Interviewer: The target is bacterial gluconokinase.

Target sequence: MAETSPPVVVVMGVAGVGKSTVAQTLAQRLGAPCAEGDDFHPDANIAKMSAGIPLDDSDRWPWLQRIAEWMSERGREGSGGVVTCSALKRSYRDVLRAGYPAAFFVHLSGDRALIGDRMSHRAGHFMPTSLLDSQFEILEPLQPDEKGVVLDVGIGPEELVAEALRQLGA

Starting binder: SEEDIDKEFFNAALEQGQLKTAEKFVEFYKSEYERVKDENSEERRTALYYWEKMKKKYEKYERAAKQQ

This is the structural model for those sequences.
């Protein structure tokens, strides 16, 4: 008899939505390991970023593959998992799903005004408008045929985790 | 948390080659750590944690740049 495996969840969205808080709390509620996707960059990407050169998509494929490998291992060991990754383009999400087809995406969605306000109330007065604008320009929202849910960050982190759990069937 | 928001922007800045913006987040948490004098406060511990985490990542980038 086949048993439903513990979920492997990707918490996605533009910079500023609060992915780590939601991911850590969700992982705790699921009893699953948690990882930060930004920690998976290969040395080549670190070198490029250290030279002040923007990453392009060819830089992202090996990074996404490392995240996908982590997800696959969590599925194989039966623990489930939660990982953060902006995953702004569908093609990026496709790489993750190629490594773990049952991946469940939690898209934390917030409008530009909300995200910009969060930044300006912190040390974000030095934040260039172009940084936030590029995030929203790149974003391809989670599509209806993609396994996951889109959640409005305006409801707050506790409610976000509760709704993600409801959608997962937990 | 506000710190998670800062971390997300710090990483996004690095991905876009905006080193000066990323450095400003490191300096912000350094100044927060120095501002809060109570060594046992959660506020000071949080500032220290994020300062060290971001500084360590930023220093790793500097080492990688020197190897180029």
């Amino acid at each position: 008899m086949a048993e439903t495996s513990p979920p492997v969840v990707v918490v996605m969205g533009v910079a500023g939505v609060g992915k780590s808080t939601v991911a850590q709390t969700l992982a705790q509620r699921l009893g699953a390991p948690c990882a930060e996707g930004d920690d998976f960059h290969p040395d080549a990407n670190i070198a490029k970023m250290s030279a002040g050169i923007p990453l392009d998509d060819s830089d992202r494929w090996p990074w996404l593959q490392r995240i996908a490998e982590w997800m696959s291992e969590r599925g194989r060991e039966g623990s489930g998992g939660v990982v953060t990754c902006s995953a702004l383009k569908r093609s990026y999400r496709d790489v993750l799903r190629a490594g773990y087809p049952a991946a469940f995406f939690v898209h934390l969605s917030g409008d530009r005004a909300l995200i910009g306000d969060r930044m300006s109330h912190r040390a974000g007065h030095f934040m260039p408008t172009s940084l936030l604008d590029s995030q929203f320009e790149i974003l391809e929202p989670l599509q209806p045929d993609e396994k996951g849910v889109v959640l409005d960050v305006g409801i707050g982190p506790e409610e976000l985790v509760a709704e993600a759990l409801r959608q997962l069937g937990a | 948390s506000e710190e998670d928001i800062d971390k997300e922007f710090f990483n996004a800045a690095l991905e876009q080659g905006q080193l000066k913006t990323a450095e400003k987040f490191v300096e912000f948490y350094k100044s927060e750590y120095e501002r809060v004098k109570d060594e046992n406060s959660e506020e000071r511990r949080t500032a220290l944690y994020y300062w060290e985490k971001m500084k360590k990542k930023y220093e790793k980038y500097e080492r990688a740049a020197k190897q180029q």

Designer: None of these binders has been made or tested; all structures and binding effects are predictions.

Interviewer: How does the candidate with E15S and K60I compare with the starting baseline?

Designer: It is predicted to fall far short. The binder's Glu15 forms a salt bridge with target Arg60, and its Lys60 rests against target Ile46. The candidate has no reliable pose, so neither replacement can be singled out.

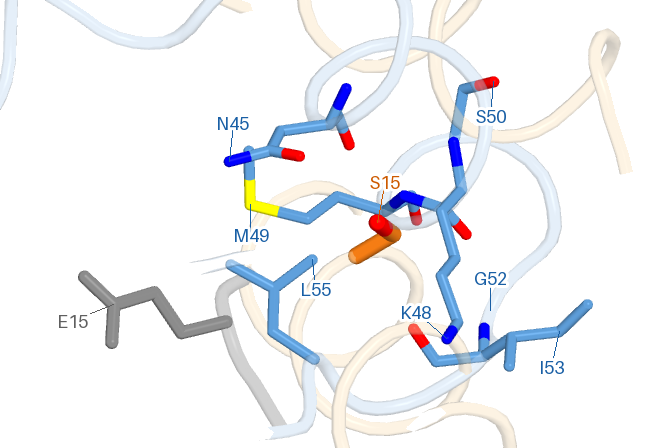
E15S is overlaid on the baseline pose near target Met49 and Leu55, with the old side chain gray, the new orange and target residues blue. These views use one predicted model apiece and draw its polar contacts as dashes; only those that persist from model to model count as bonds in the text.

Interviewer: Are E15Y and K60Y expected to increase affinity?

Designer: No, a large decrease is expected, with no dependable pose. Tyrosine offers more packing surface than serine, but it too lacks the charge that pairs with target Arg60.

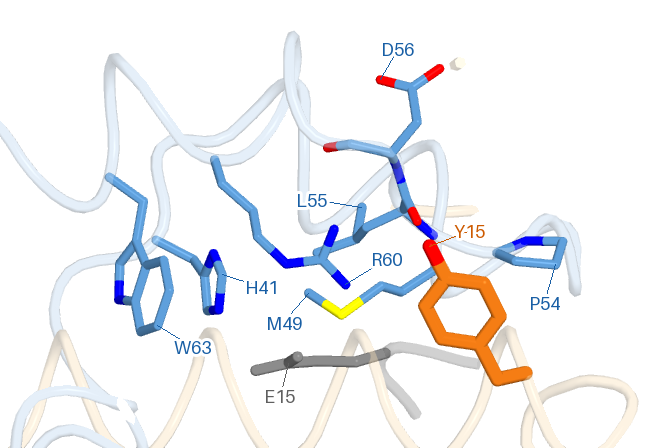
E15Y is overlaid near target His41, Leu55 and Arg60.

Interviewer: What's the likely effect of D4T, E15F and G17A?

Designer: Likely a large loss in binding. The pose is uncertain, but besides removing Glu15, this changes the binder's Asp4, which hydrogen-bonds to target Thr21, and its loop Gly17, which grazes target Gly52 through Pro54.

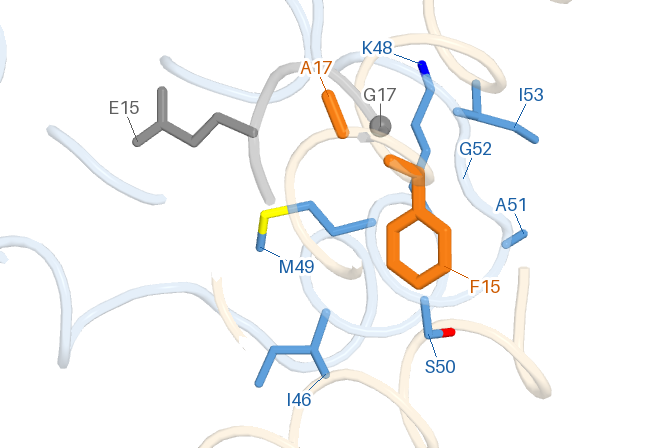
E15F and G17A are overlaid near target Met49, Gly52 and Ile53.

Interviewer: How does I5E compare with the baseline?

Designer: It is predicted to bind better, and becomes the baseline. In the binder's first helix, Ile5 lies against target Gly16 and Arg118. Glutamate keeps both contacts and adds a salt bridge to that arginine, which plausibly explains the gain.

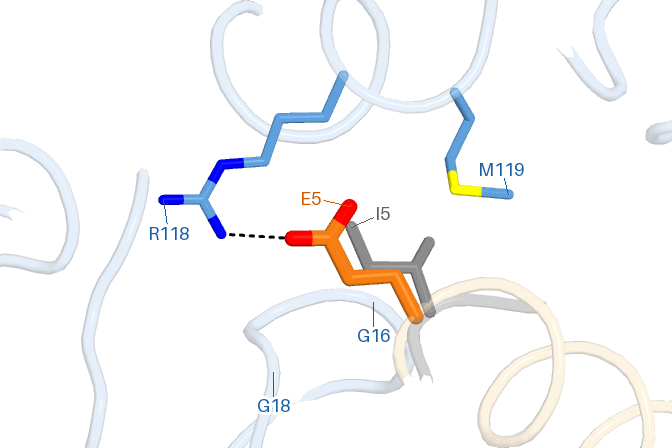
I5E is shown with target Gly16 and Arg118.

Interviewer: Should L19M, F28Q and Y61V raise affinity?

Designer: Yes, an increase is expected, and all three carry forward. The binder's Val61, in the third helix, sits against target Ile46, Met49 and Ser50. Its Met19 and Gln28 touch the target less than their predecessors, while its Glu5 gains a salt bridge to target Arg122. The credit cannot be divided.

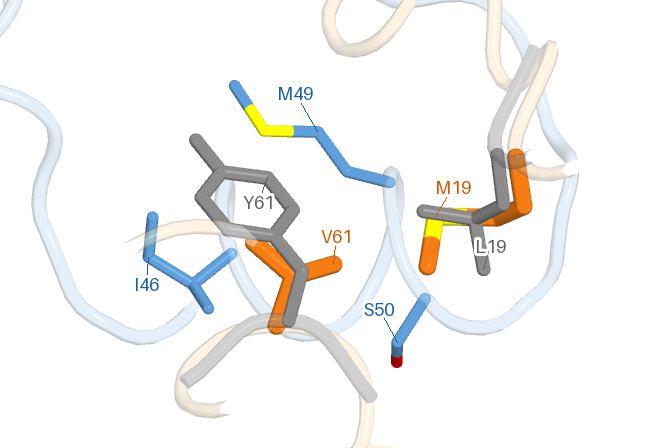
Y61V and L19M are shown with target Ile46, Met49 and Ser50.

Interviewer: What would D6W, Q16V and G17V do?

Designer: Likely weaken binding greatly, and no clear pose emerges. The binder gives up Asp6, a charge partner for target Arg122, and valine may strain its loop at position 17.

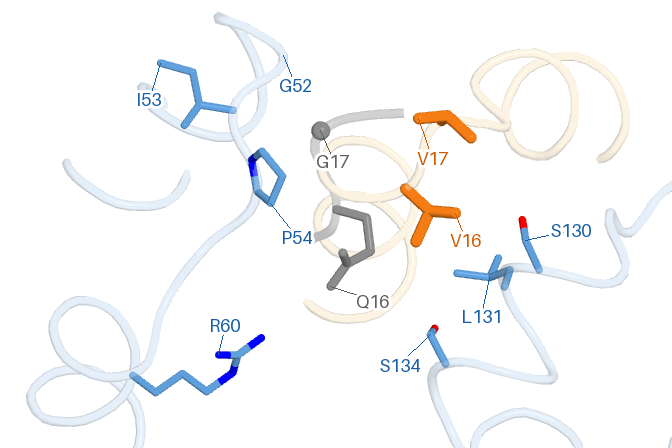
Q16V and G17V are overlaid near target Gly52, Pro54 and Leu131.

Interviewer: How does E15L with M19S measure up?

Designer: Its predicted affinity is far below the baseline's. The binder's Leu15 keeps the backbone hydrogen bond to target Leu55, but trades glutamate's hydrogen bond to target His41 for packing. Its Ser19 loses methionine's light touch on target Met49. Hydrophobic contact may be a poor substitute for the carboxylate.

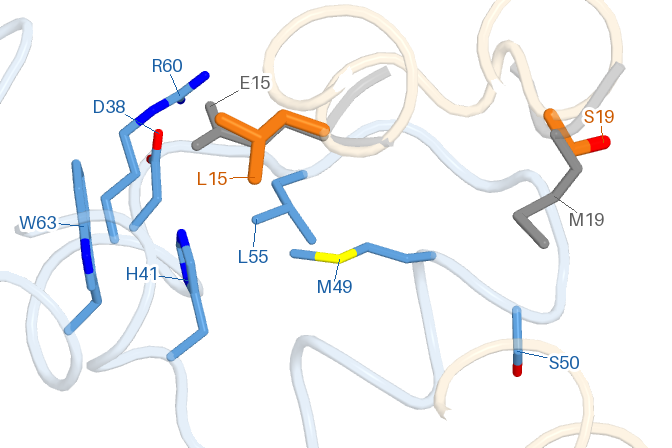
E15L and M19S are shown with target His41, Met49 and Leu55.

Interviewer: Is F25Y expected to increase affinity?

Designer: No real change is expected, so the baseline stays. In the binder's second helix, Phe25 contacts target Phe126 and Met127. Tyrosine keeps the Phe126 contact, which may be the one that matters.

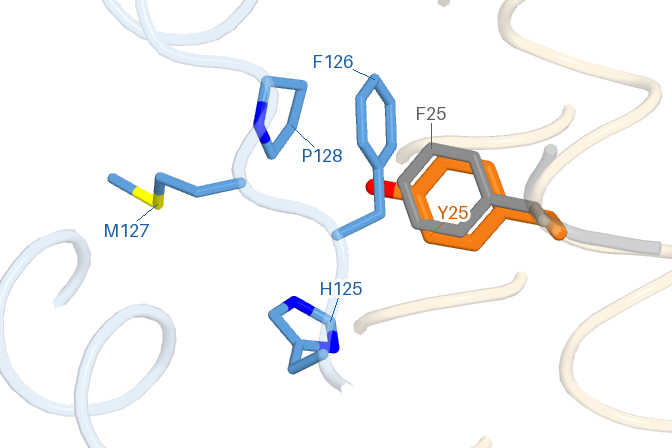
F25Y is shown with target Phe126 and Met127.

Interviewer: What's the likely effect of G17Y and K57Y?

Designer: Likely a large loss, with no trustworthy pose. The binder's Lys57 hydrogen-bonds to the backbone of target Asp38. Losing that bond could hurt, as could forcing a ring into the binder's loop.

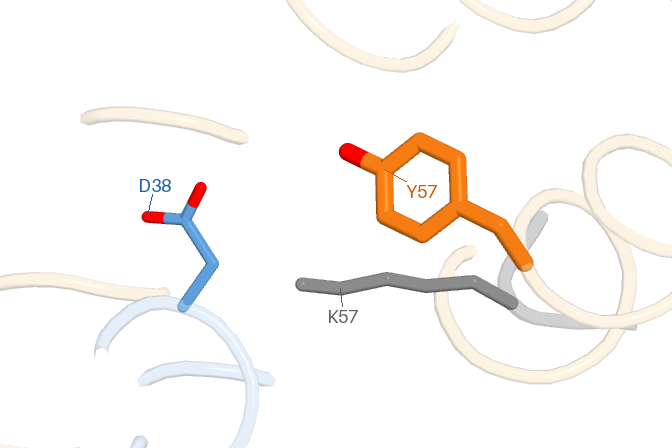
K57Y is overlaid near target Asp38.

Interviewer: How does E8H compare with the baseline?

Designer: It is predicted to fall short. The binder's Glu8 accepts backbone hydrogen bonds from target Gly16 through Lys19 and pairs with that lysine's charge, much as a phosphate would. Histidine hydrogen-bonds to target Ser20 but loses that network, suggesting that this pocket prefers an anion.

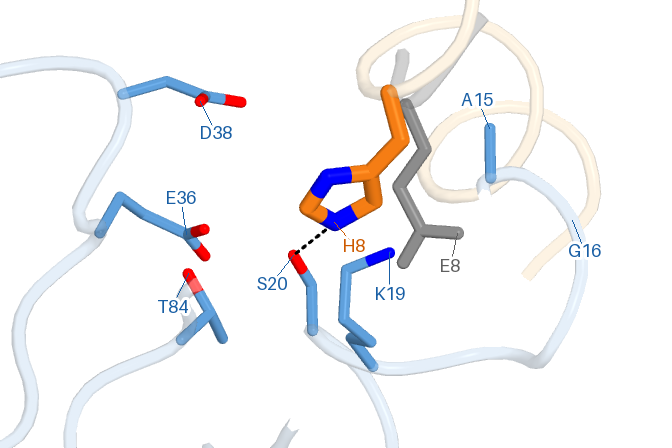
E8H is shown with target Gly16, Lys19 and Ser20.

Interviewer: Should E15R strengthen binding?

Designer: No, a large decrease is expected, and the pose is unresolved. Here binder position 15 changes alone. Although Glu15 sits near the like charge of target Asp38, it hydrogen-bonds to target His41. Arginine may be too long for the site, or be repelled by target Arg60.

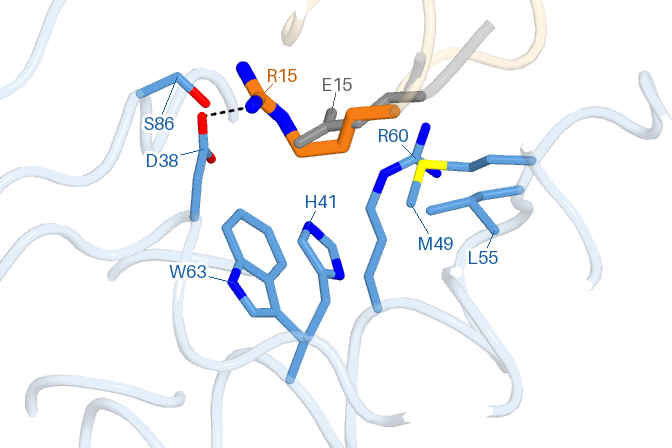
E15R is shown with target Asp38, His41 and Arg60.

Interviewer: What would A13F, L14P and V61F do?

Designer: Likely cause a large loss in binding, with no settled pose. The binder's Ala13 and Leu14 only brush the target, but proline could break their helix. Either new phenylalanine might also crowd the interface.

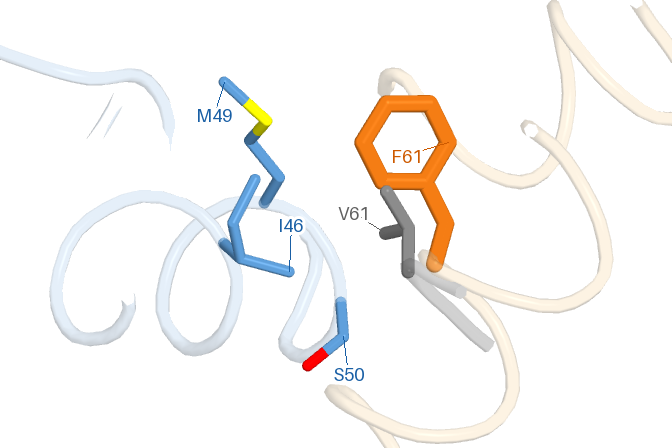
V61F is overlaid near target Ile46, Met49 and Ser50.

Interviewer: Where does G17I with F25V stand against the baseline?

Designer: Far below it in predicted affinity, and it cannot be placed reliably. The binder loses both its flexible loop glycine and a ring that meets target Phe126. Either could be responsible.

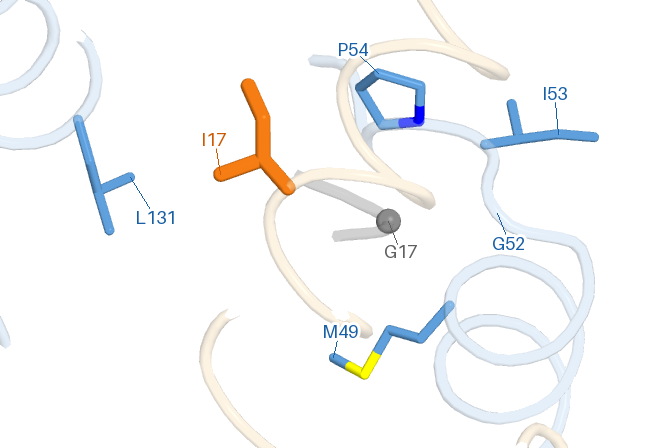
G17I is overlaid near target Gly52, Ile53 and Pro54.

Interviewer: Are S1N, F9Y and K24L expected to increase affinity?

Designer: No, a large decrease is expected. The binder's Phe9 nestles among target Ala15, Met119, Met127 and Leu132, a nonpolar patch that may resist a hydroxyl, and Tyr9 loses the Leu132 contact. But the binder also loses Ser1's backbone hydrogen bond to target Thr21 and most of Lys24's contact with target Phe126.

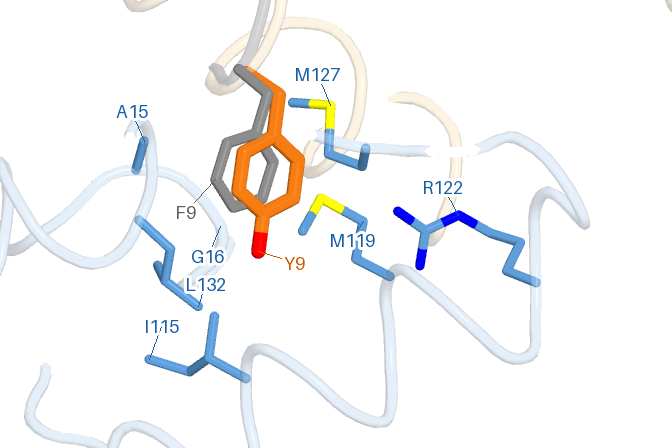
F9Y is shown with target Ala15, Met119, Met127 and Leu132.

Interviewer: What's the likely effect of E2P?

Designer: Likely no real change, so it is not kept. Both residues lie against target Arg122, and proline is often tolerated at the start of a helix.

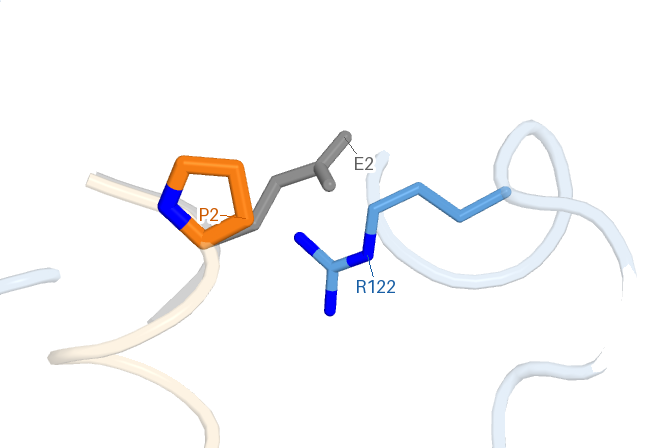
E2P is shown with target Arg122.

Interviewer: How does F25Y with V61Y compare?

Designer: It is predicted to outperform the baseline, and both are kept. The binder's Tyr25 contacts target Phe126 and Pro128, its restored Tyr61 regains a backbone hydrogen bond to target Ser50, and its Glu15 again pairs with target Arg60. Since F25Y alone changes little, Tyr61 probably drives the gain, perhaps together with Tyr25.

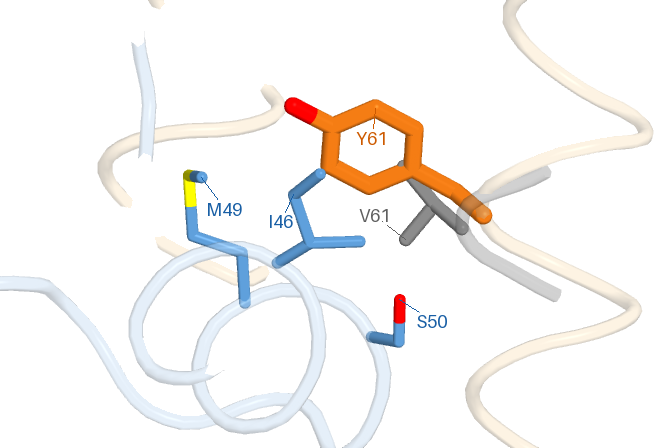
V61Y is shown with target Ile46, Met49 and Ser50.

Interviewer: Should F9Y, Y50F and A64Y raise affinity?

Designer: No, a large decrease is expected, even though the binder's Tyr64 adds a hydrogen bond to target Asp43. Binder position 50 has no stable target contact either way, while Tyr9 loses phenylalanine's contacts with target Pro128 and Leu132. Its hydroxyl is again a suspect, though never isolated.

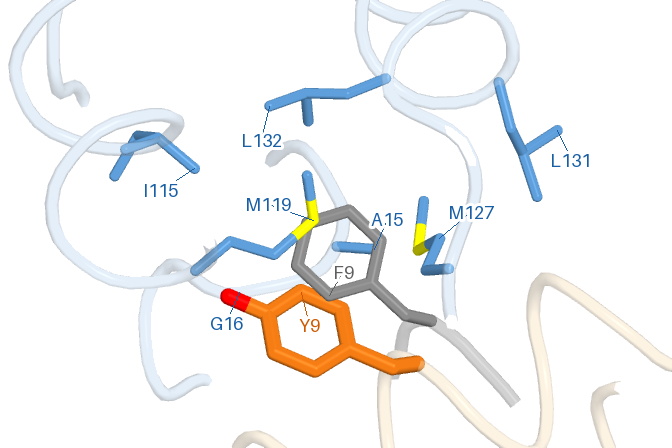
F9Y is shown with target Ala15, Met119 and Leu132.

Interviewer: Which design is best overall?

Designer: The one carrying I5E, L19M, F25Y and F28Q. It is predicted to bind far better than the start, with a confidently modelled interface.

Final binder: SEEDEDKEFFNAALEQGQMKTAEKYVEQYKSEYERVKDENSEERRTALYYWEKMKKKYEKYERAAKQQ

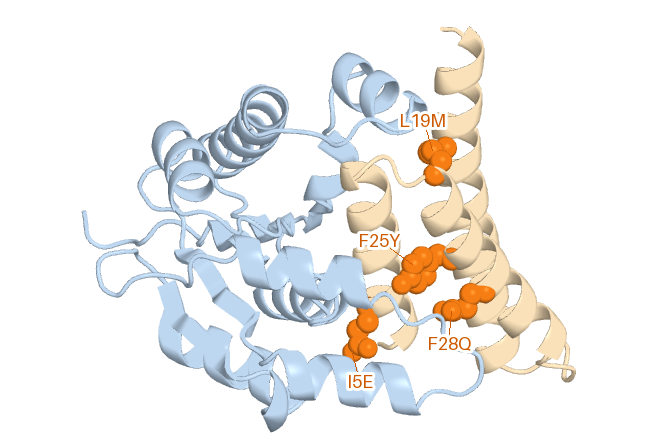
The final complex shows the target in pale blue, the binder in pale orange and the changed side chains as orange spheres.

Interviewer: What does this target want from a binder?

Designer: The predictions favor an acidic first helix: Glu8 in the target's Gly16 to Lys19 pocket, Glu15 by target Arg60, and Glu5 by target Arg118 and Arg122. Single replacements support all three. They also favor aromatic binder residues: Tyr61 against target Ile46 and Met49, phenylalanine or tyrosine at 25 against target Phe126, and probably Phe9 against target Met119 and Leu132.

They argue against removing the binder's carboxylates at 8 or 15. Less certainly, because these changes only appear in combinations, they disfavor enlarging its Gly17, adding a hydroxyl at 9 or putting proline at 14.